The target was a DUF1492 domain-containing protein from Fusobacterium, and the sequence used may represent just one of its domains. The site was a helical surface on which isoleucines lay among polar and charged side chains.

Target sequence: MTKKQYLRQGYRIRQELKIQRDILNELENNLDNVKSFDYSKDKLQGGPVQDDTVMIEKINRIIEVQEIIREKEAELKVLQANLYLEIDRLSNTNEKILLRARYILNETWEQIAERLGYSVTQTHRIHRSALENFKYF

Starting design: SLRHELRGYLKAIRRIARLNPDGRLTPWNIGVLHWVLRRLRRLRARAAREGDRALEREVSAAMRMARRHLRRAAQ

Structure prediction before any mutation:
């Protein structure tokens, strides 16, 4: 795994989280009677018989997506904690700020340049140097 | 089948427990457990009409599990 691939792991997890949160919203909106699920009522109406198997399958699918989101959130938290410590090993203050802002805070190059007080061109030069000095094990 | 339905309810109960290891349930989780309890009561009655004593005991155990989680959440 290259240093850049290692540092980009947070981006991939965030992309998966966005997708899973969208899936969760879609599944919740398709649950019977949309956003309101009245669990307290047992209605005795003469309507057609409903198959509870379909409802419990929908509920279990929603819970499954909730589990995936929880797992990915935990994975991201651990990754960011490790990156913070590994970046802290760099001796150059600007390199530490750049790597944290880019790969933990997910800032744009323009935002990082403004933070550091450099041009975008000089910011990319600092990034290259930071990658050369970065070590992970 | 009645056992197939029971497996679906048990799956939901167990998964909600794993999502909330500290025992604090979301309002959505609480609602699901109450809904599942109502369905388990009906399932137990259906098992009784069929004379399936083993299934009745299994459903009763699932109901106790769901109620335990609800009681823990109320603390």
């Amino acid at each position: 795994m290259t240093k850049k691939q290692y540092l980009r792991q947070g981006y991939r997890i965030r992309q998966e989280l966005k997708i899973q949160r969208d899936i969760l919203n879609e599944l919740e909106n398709n649950l019977d009677n949309v956003k309101s699920f009245d669990y307290s009522k047992d209605k005795l109406q003469g309507g057609p018989v409903q198959d509870d198997t379909v409802m419990i399958e929908k509920i279990n699918r929603i819970i499954e997506v909730q589990e995936i989101i929880r797992e990915k959130e935990a994975e991201l938290k651990v990754l960011q904690a490790n990156l913070y410590l590994e970046i802290d090993r760099l001796s150059n203050t600007n390199e530490k700020i750049l790597l944290r802002a880019r790969y933990i805070l997910n800032e744009t190059w323009e935002q990082i340049a403004e933070r550091l007080g450099y041009s975008v061109t000089q910011t990319h030069r600092i990034h290259r140097s930071a990658l050369e000095n970065f070590k992970y094990f | 089948s009645l056992r197939h339905e029971l497996r679906g309810y048990l799956k939901a109960i167990r998964r909600i427990a794993r999502l909330n290891p500290d025992g604090r349930l979301t309002p959505w989780n609480i609602g699901v457990l109450h809904w599942v309890l109502r369905r388990l009561r009906r399932l137990r009655a259906r098992a009784a009409r069929e004379g399936d004593r083993a299934l009745e005991r299994e459903v009763s155990a699932a109901m106790r599990m769901a109620r335990r989680h609800l009681r823990r959440a109320a603390q």

The binder, a 75-residue minibinder, met this site with its first two helices. Helix 1 ran along target I56, N60, I63, E67 and R70, while helix 2 faced target Y39, D52, M55, I59 and I62. All structures and binding effects here were estimated by computation and would have to be confirmed by experiment. Each variant was made by editing the best binder so far, called the template, and was compared with it.

The first variant combined A12D and R39Q. Binder A12 had made a backbone hydrogen bond to target N60, and binder R39 a salt bridge with target D52. The pair was computed to be strongly unfavorable, and no reliable binding arrangement emerged. A carboxylate near the target's isoleucines may have been costly, although its effect could not be separated from that of R39Q.

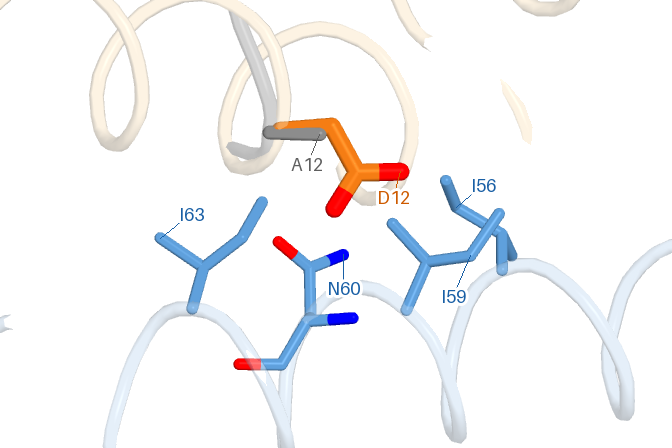
A12D laid onto the template's pose near target I56, I59, N60 and I63, with the old side chain in gray, the new one in orange and target residues in blue. Throughout, dashed lines are the polar contacts of just the one model drawn; the text goes by what most predictions agree on, which may be fewer bonds.

I16Y and N29L were tried together, replacing an isoleucine that lay against target I63 and an asparagine that grazed target Q66. The computed effect was again strongly unfavorable. Neither new residue kept a stable contact, and binder W28 picked up target V34, K35 and I59, suggesting a shifted fit that could not be assigned to either edit.

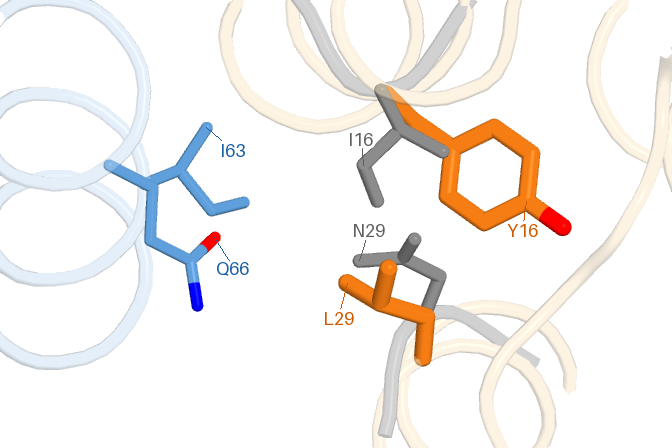
I16Y and N29L with target I63 and Q66.

G8K added a long, charged side chain where glycine had offered only a backbone hydrogen bond to target N60. It was computed to be neutral. The lysine kept that bond, rested on target I56 and formed a salt bridge with target E57. Such exposed ion pairs often gain little, because they compete with water.

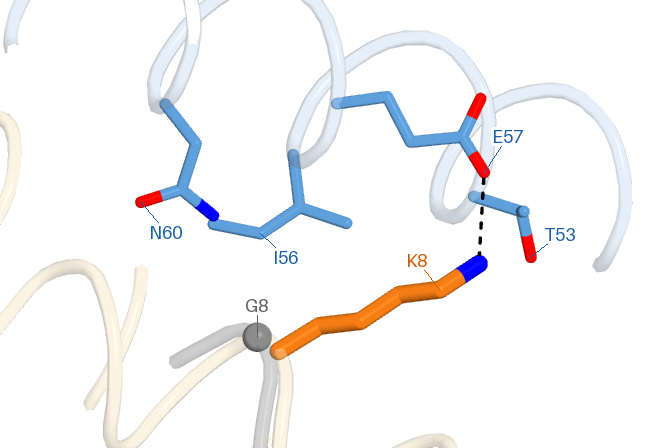
G8K with target T53, I56, E57 and N60.

I16K, on its own, replaced the isoleucine packed against target I63. This edit was computed to be unfavorable. The lysine only brushed I63, and binder R15 lost its hydrogen bond to the target's N60 backbone. As with the tyrosine variant, the result suggested that I63 was best met by a compact aliphatic side chain.

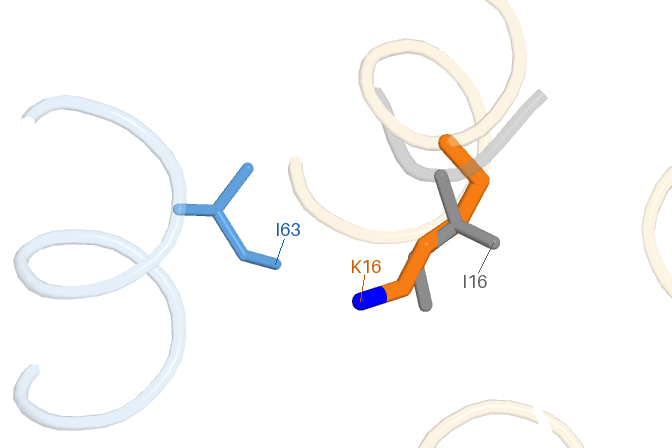
I16K with target I63.

In helix 2, R38Y exchanged an arginine that leaned on target Y39 for an aromatic residue. Predicted binding was essentially unchanged. The tyrosine made only glancing contact with target K41 and D42, while binder Y9 gained a hydrogen bond to target D52 and binder E5 approached that same acid. The arginine's packing appeared dispensable.

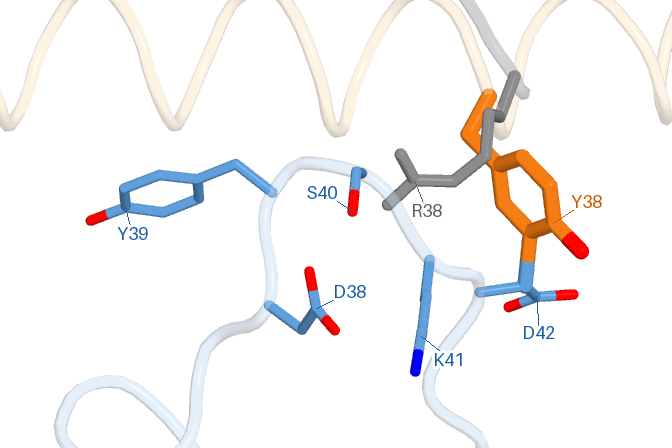
R38Y with target residues D38 to D42.

G31Q placed a side chain on a glycine that had scarcely reached target Y39. The computed effect was negligible. The glutamine settled against target F37, so there was room for it, but this peripheral contact apparently added little.

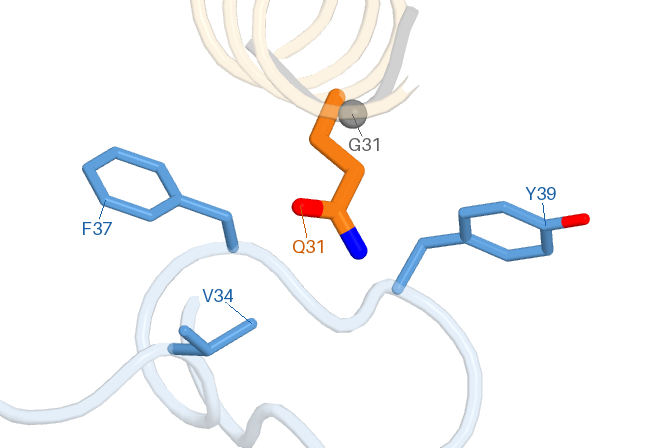
G31Q with target V34, F37 and Y39.

V32F enlarged the valine that sat on target I59. The larger residue was computed to be unfavorable. It reached both I59 and target F37, but binder A12 lost its backbone bond to target N60 and binder W35 came off target I56. Despite new hydrogen bonds from binder Y9 and R15, the ring probably disturbed a close fit.

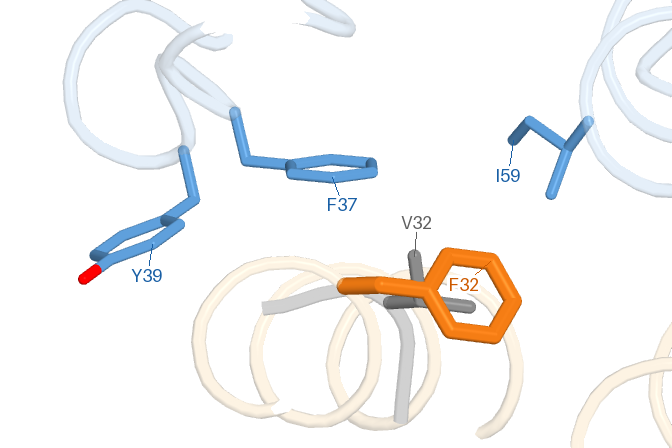
V32F with target F37, Y39 and I59.

R15I replaced an arginine that had bonded to the target's N60 backbone, packed on I63, E64 and E67, and formed a salt bridge with E67. The edit was computed to be neutral. Isoleucine retained the packing on I63 and E67, and binder K11 formed a salt bridge with target E64. Either this compensated, or the arginine had been worth less than its contacts implied.

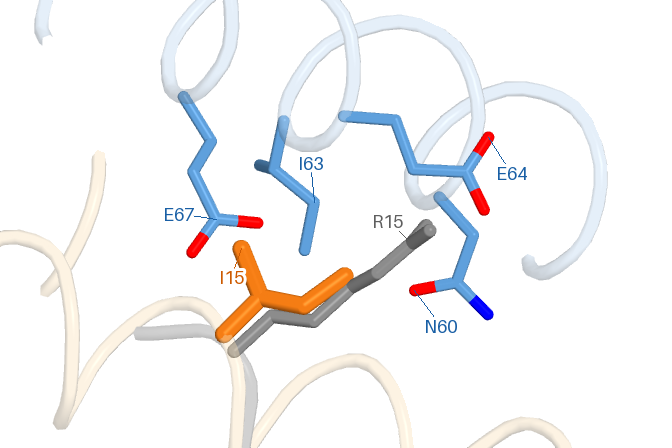
R15I with target N60, I63, E64 and E67.

K11D reversed the charge of the lysine lying against target N60. There was no appreciable change in predicted binding. The shorter aspartate hardly reached N60, which suggested that the lysine's packing contributed little.

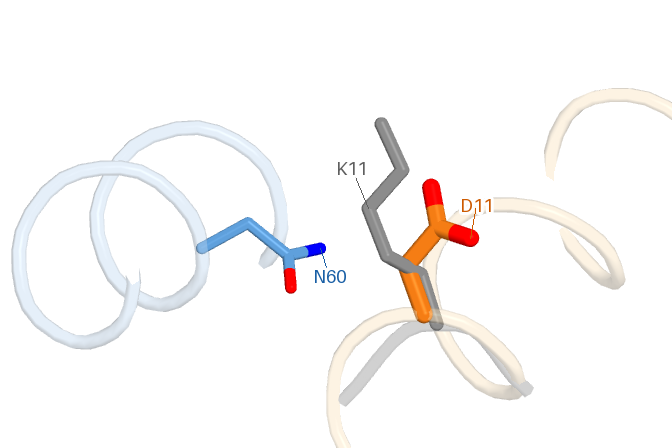
K11D with target N60.

G8S and R15Y were combined, altering the glycine bonded to target N60 and the arginine paired with target E67. Together they were computed to be unfavorable. Serine kept the backbone bond and touched target I56; tyrosine lay on target I63, E64 and E67 without the arginine's polar bonds. Since isoleucine had lost those bonds harmlessly, the ring's bulk was a likelier cause, though the serine could not be excluded.

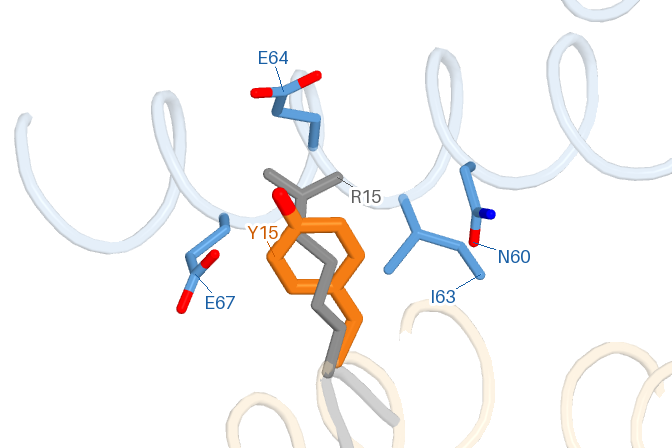
R15Y with target N60, I63, E64 and E67.

H4Q changed a histidine that was in marginal contact with target T53 and E57. The variant was computed to be on a par with the template. Glutamine found no lasting partner, consistent with a position at the rim of the interface.

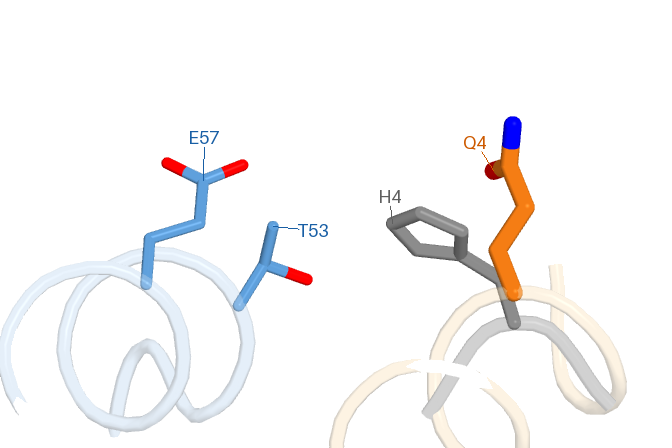
H4Q with target T53 and E57.

Y9F removed the hydroxyl from the tyrosine resting on target I56. This edit was computed to be favorable, and the variant became the template. Phenylalanine packed on both I56 and target D52. Binder E5 also met target D51 and bonded to the D52 backbone, despite their like charges. A wholly nonpolar side chain may have seated better on I56, with no hydroxyl to strip of water.

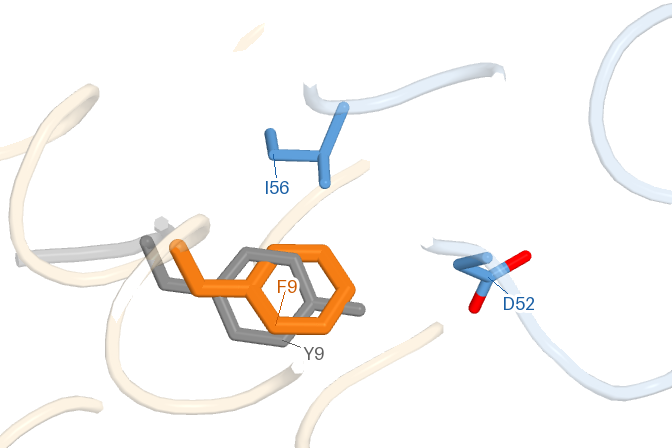
Y9F with target D52 and I56.

On this new template, R15G and R39A removed the arginines that formed salt bridges with target E67 and D52, respectively. The combination was computed to be favorable and was carried forward. The small residues made only faint contacts, but binder K11 paired with target E64, binder R42 regained its salt bridge with D52, and binder E5 withdrew from target D51 and D52. Neighboring side chains may have been freed to pair better, though neither edit could be credited alone.

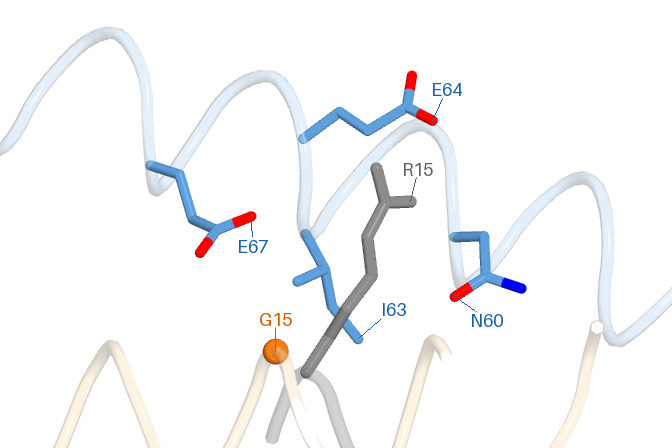
R15G with target N60, I63, E64 and E67.

A54R altered an alanine in helix 3 that had no persistent contact with the target. Its computed effect was neutral. The arginine likewise stayed clear of the target, and the loss of binder K11's packing on target E64 carried no evident cost.

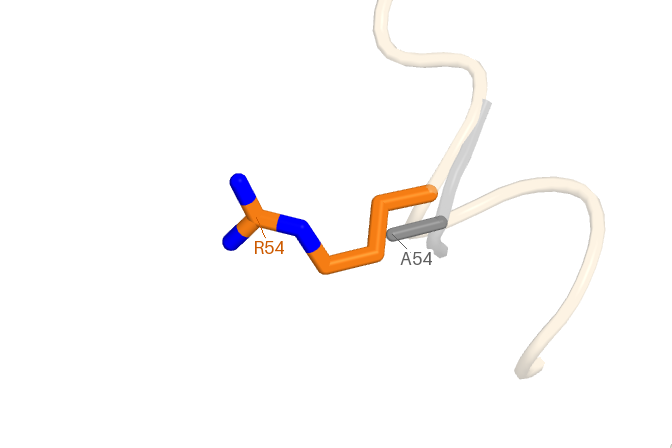
A54R, with no target residue close enough to be drawn.

V36P replaced a helix 2 valine that lightly touched target I56. Proline was computed to be unfavorable here. It made no stable contact, and packing was lost between binder K11 and target E64 and between binder L19 and target R70. Lacking an amide hydrogen, proline probably distorted the helix, with effects that spread to helix 1.

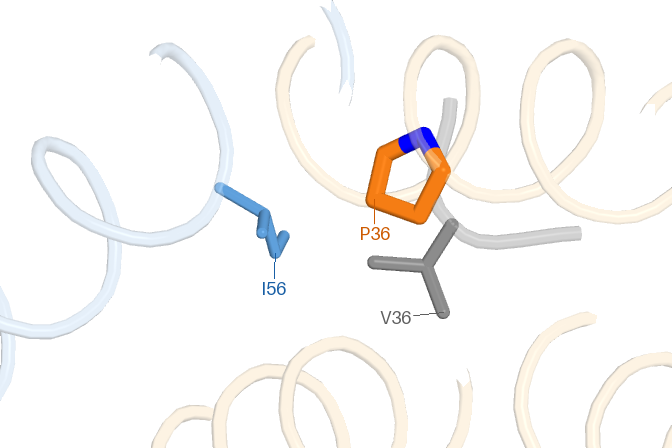
V36P with target I56.

G15Y and V36Y introduced aromatic rings where glycine had skimmed target I63 and E67 and valine had skimmed target I56. The variant was computed to be strongly unfavorable, and the complex could not be modelled with confidence. Crowding was plausible at either position, echoing the earlier variant with tyrosine at 15, but no contacts were available to distinguish them.

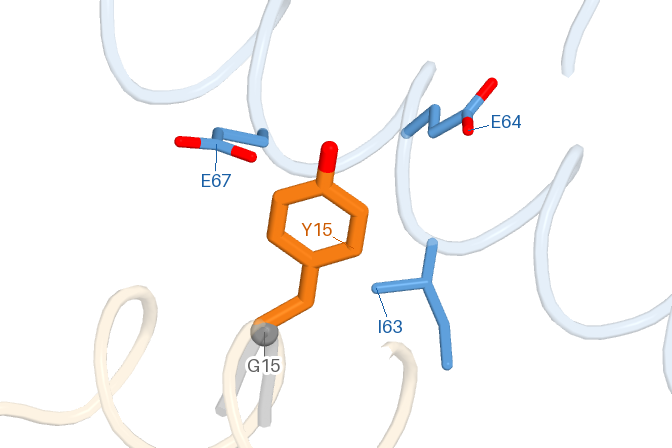
G15Y with target I63, E64 and E67.

K11E was paired with R38A. The lysine had packed on target N60 and formed a salt bridge with target E64, and the arginine had rested on target Y39. Computed binding stayed about level. Glutamate kept only the N60 contact and alanine barely reached Y39, in keeping with the tolerance both positions had already shown.

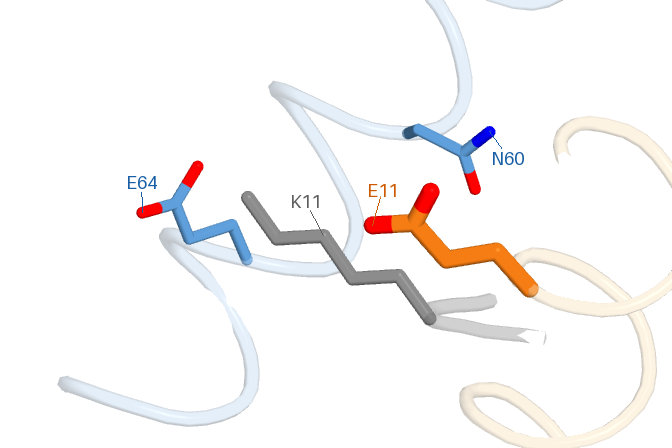
K11E with target N60 and E64.

F9L swapped the ring on target I56 for a branched aliphatic side chain. The exchange was computed to be neutral, so phenylalanine stayed. Leucine covered I56 as well, joined by binder E5. The position therefore seemed to need nonpolar character more than aromaticity.

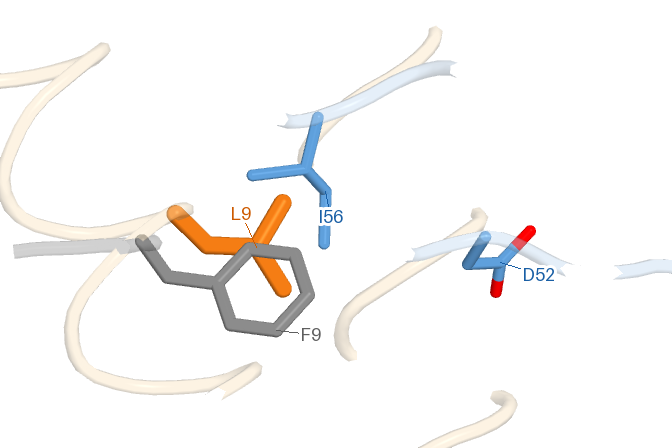
F9L with target D52 and I56.

L19M altered the leucine that lay across target Q66, E67 and R70 and made a backbone hydrogen bond to R70. No meaningful difference was computed. Methionine preserved all these interactions, as might be expected of a similarly sized hydrophobic residue, and a new salt bridge from binder R38 to target D42 brought no net benefit.

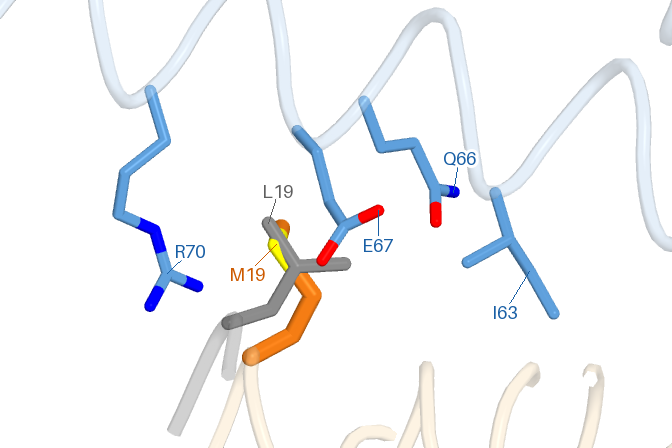
L19M with target I63, Q66, E67 and R70.

The best design overall thus carried Y9F, R15G and R39A. It was computed to be far more favorable than the starting design, and its interface was predicted with confidence.

Final design: SLRHELRGFLKAIRGIARLNPDGRLTPWNIGVLHWVLRALRRLRARAAREGDRALEREVSAAMRMARRHLRRAAQ

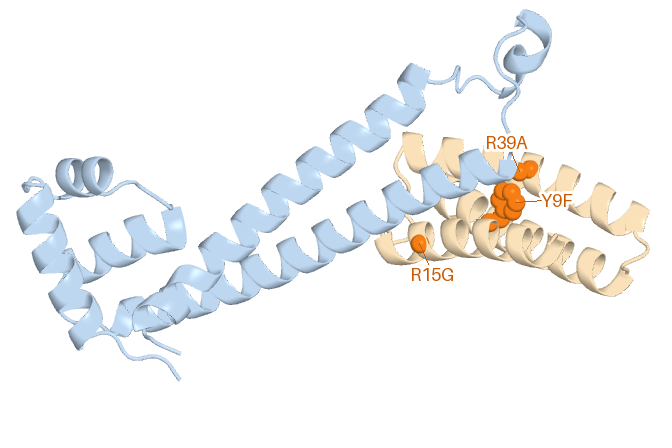
The whole final complex, with the target in pale blue, the binder in pale orange and the side chains that differ from the start as orange spheres.

Taken together, the predictions favored a close, nonpolar fit along the target's isoleucines. Target I56 was best met by phenylalanine or leucine at binder position 9, I63 by isoleucine at 16, and I59 by valine at 32 rather than phenylalanine. Leucine or methionine served at 19, against target Q66, E67 and R70. Binder W28, on target I62 and I63, and W35, on target M55, I56 and I59, completed this surface, although neither was edited. The backbone at binder positions 8 and 12 bonded to target N60.

Charged contacts appeared more negotiable. Binder R18 and R42 paired with target E67 and D52 but went untested, positions 11 and 38 tolerated very different side chains, and small residues at 15 and 39 were favored in combination. The predictions argued against lysine at 16, added bulk at 32 and proline at 36. They also cautioned against aspartate at 12 and tyrosine at 15, 16 or 36, though each of these was seen only alongside another edit.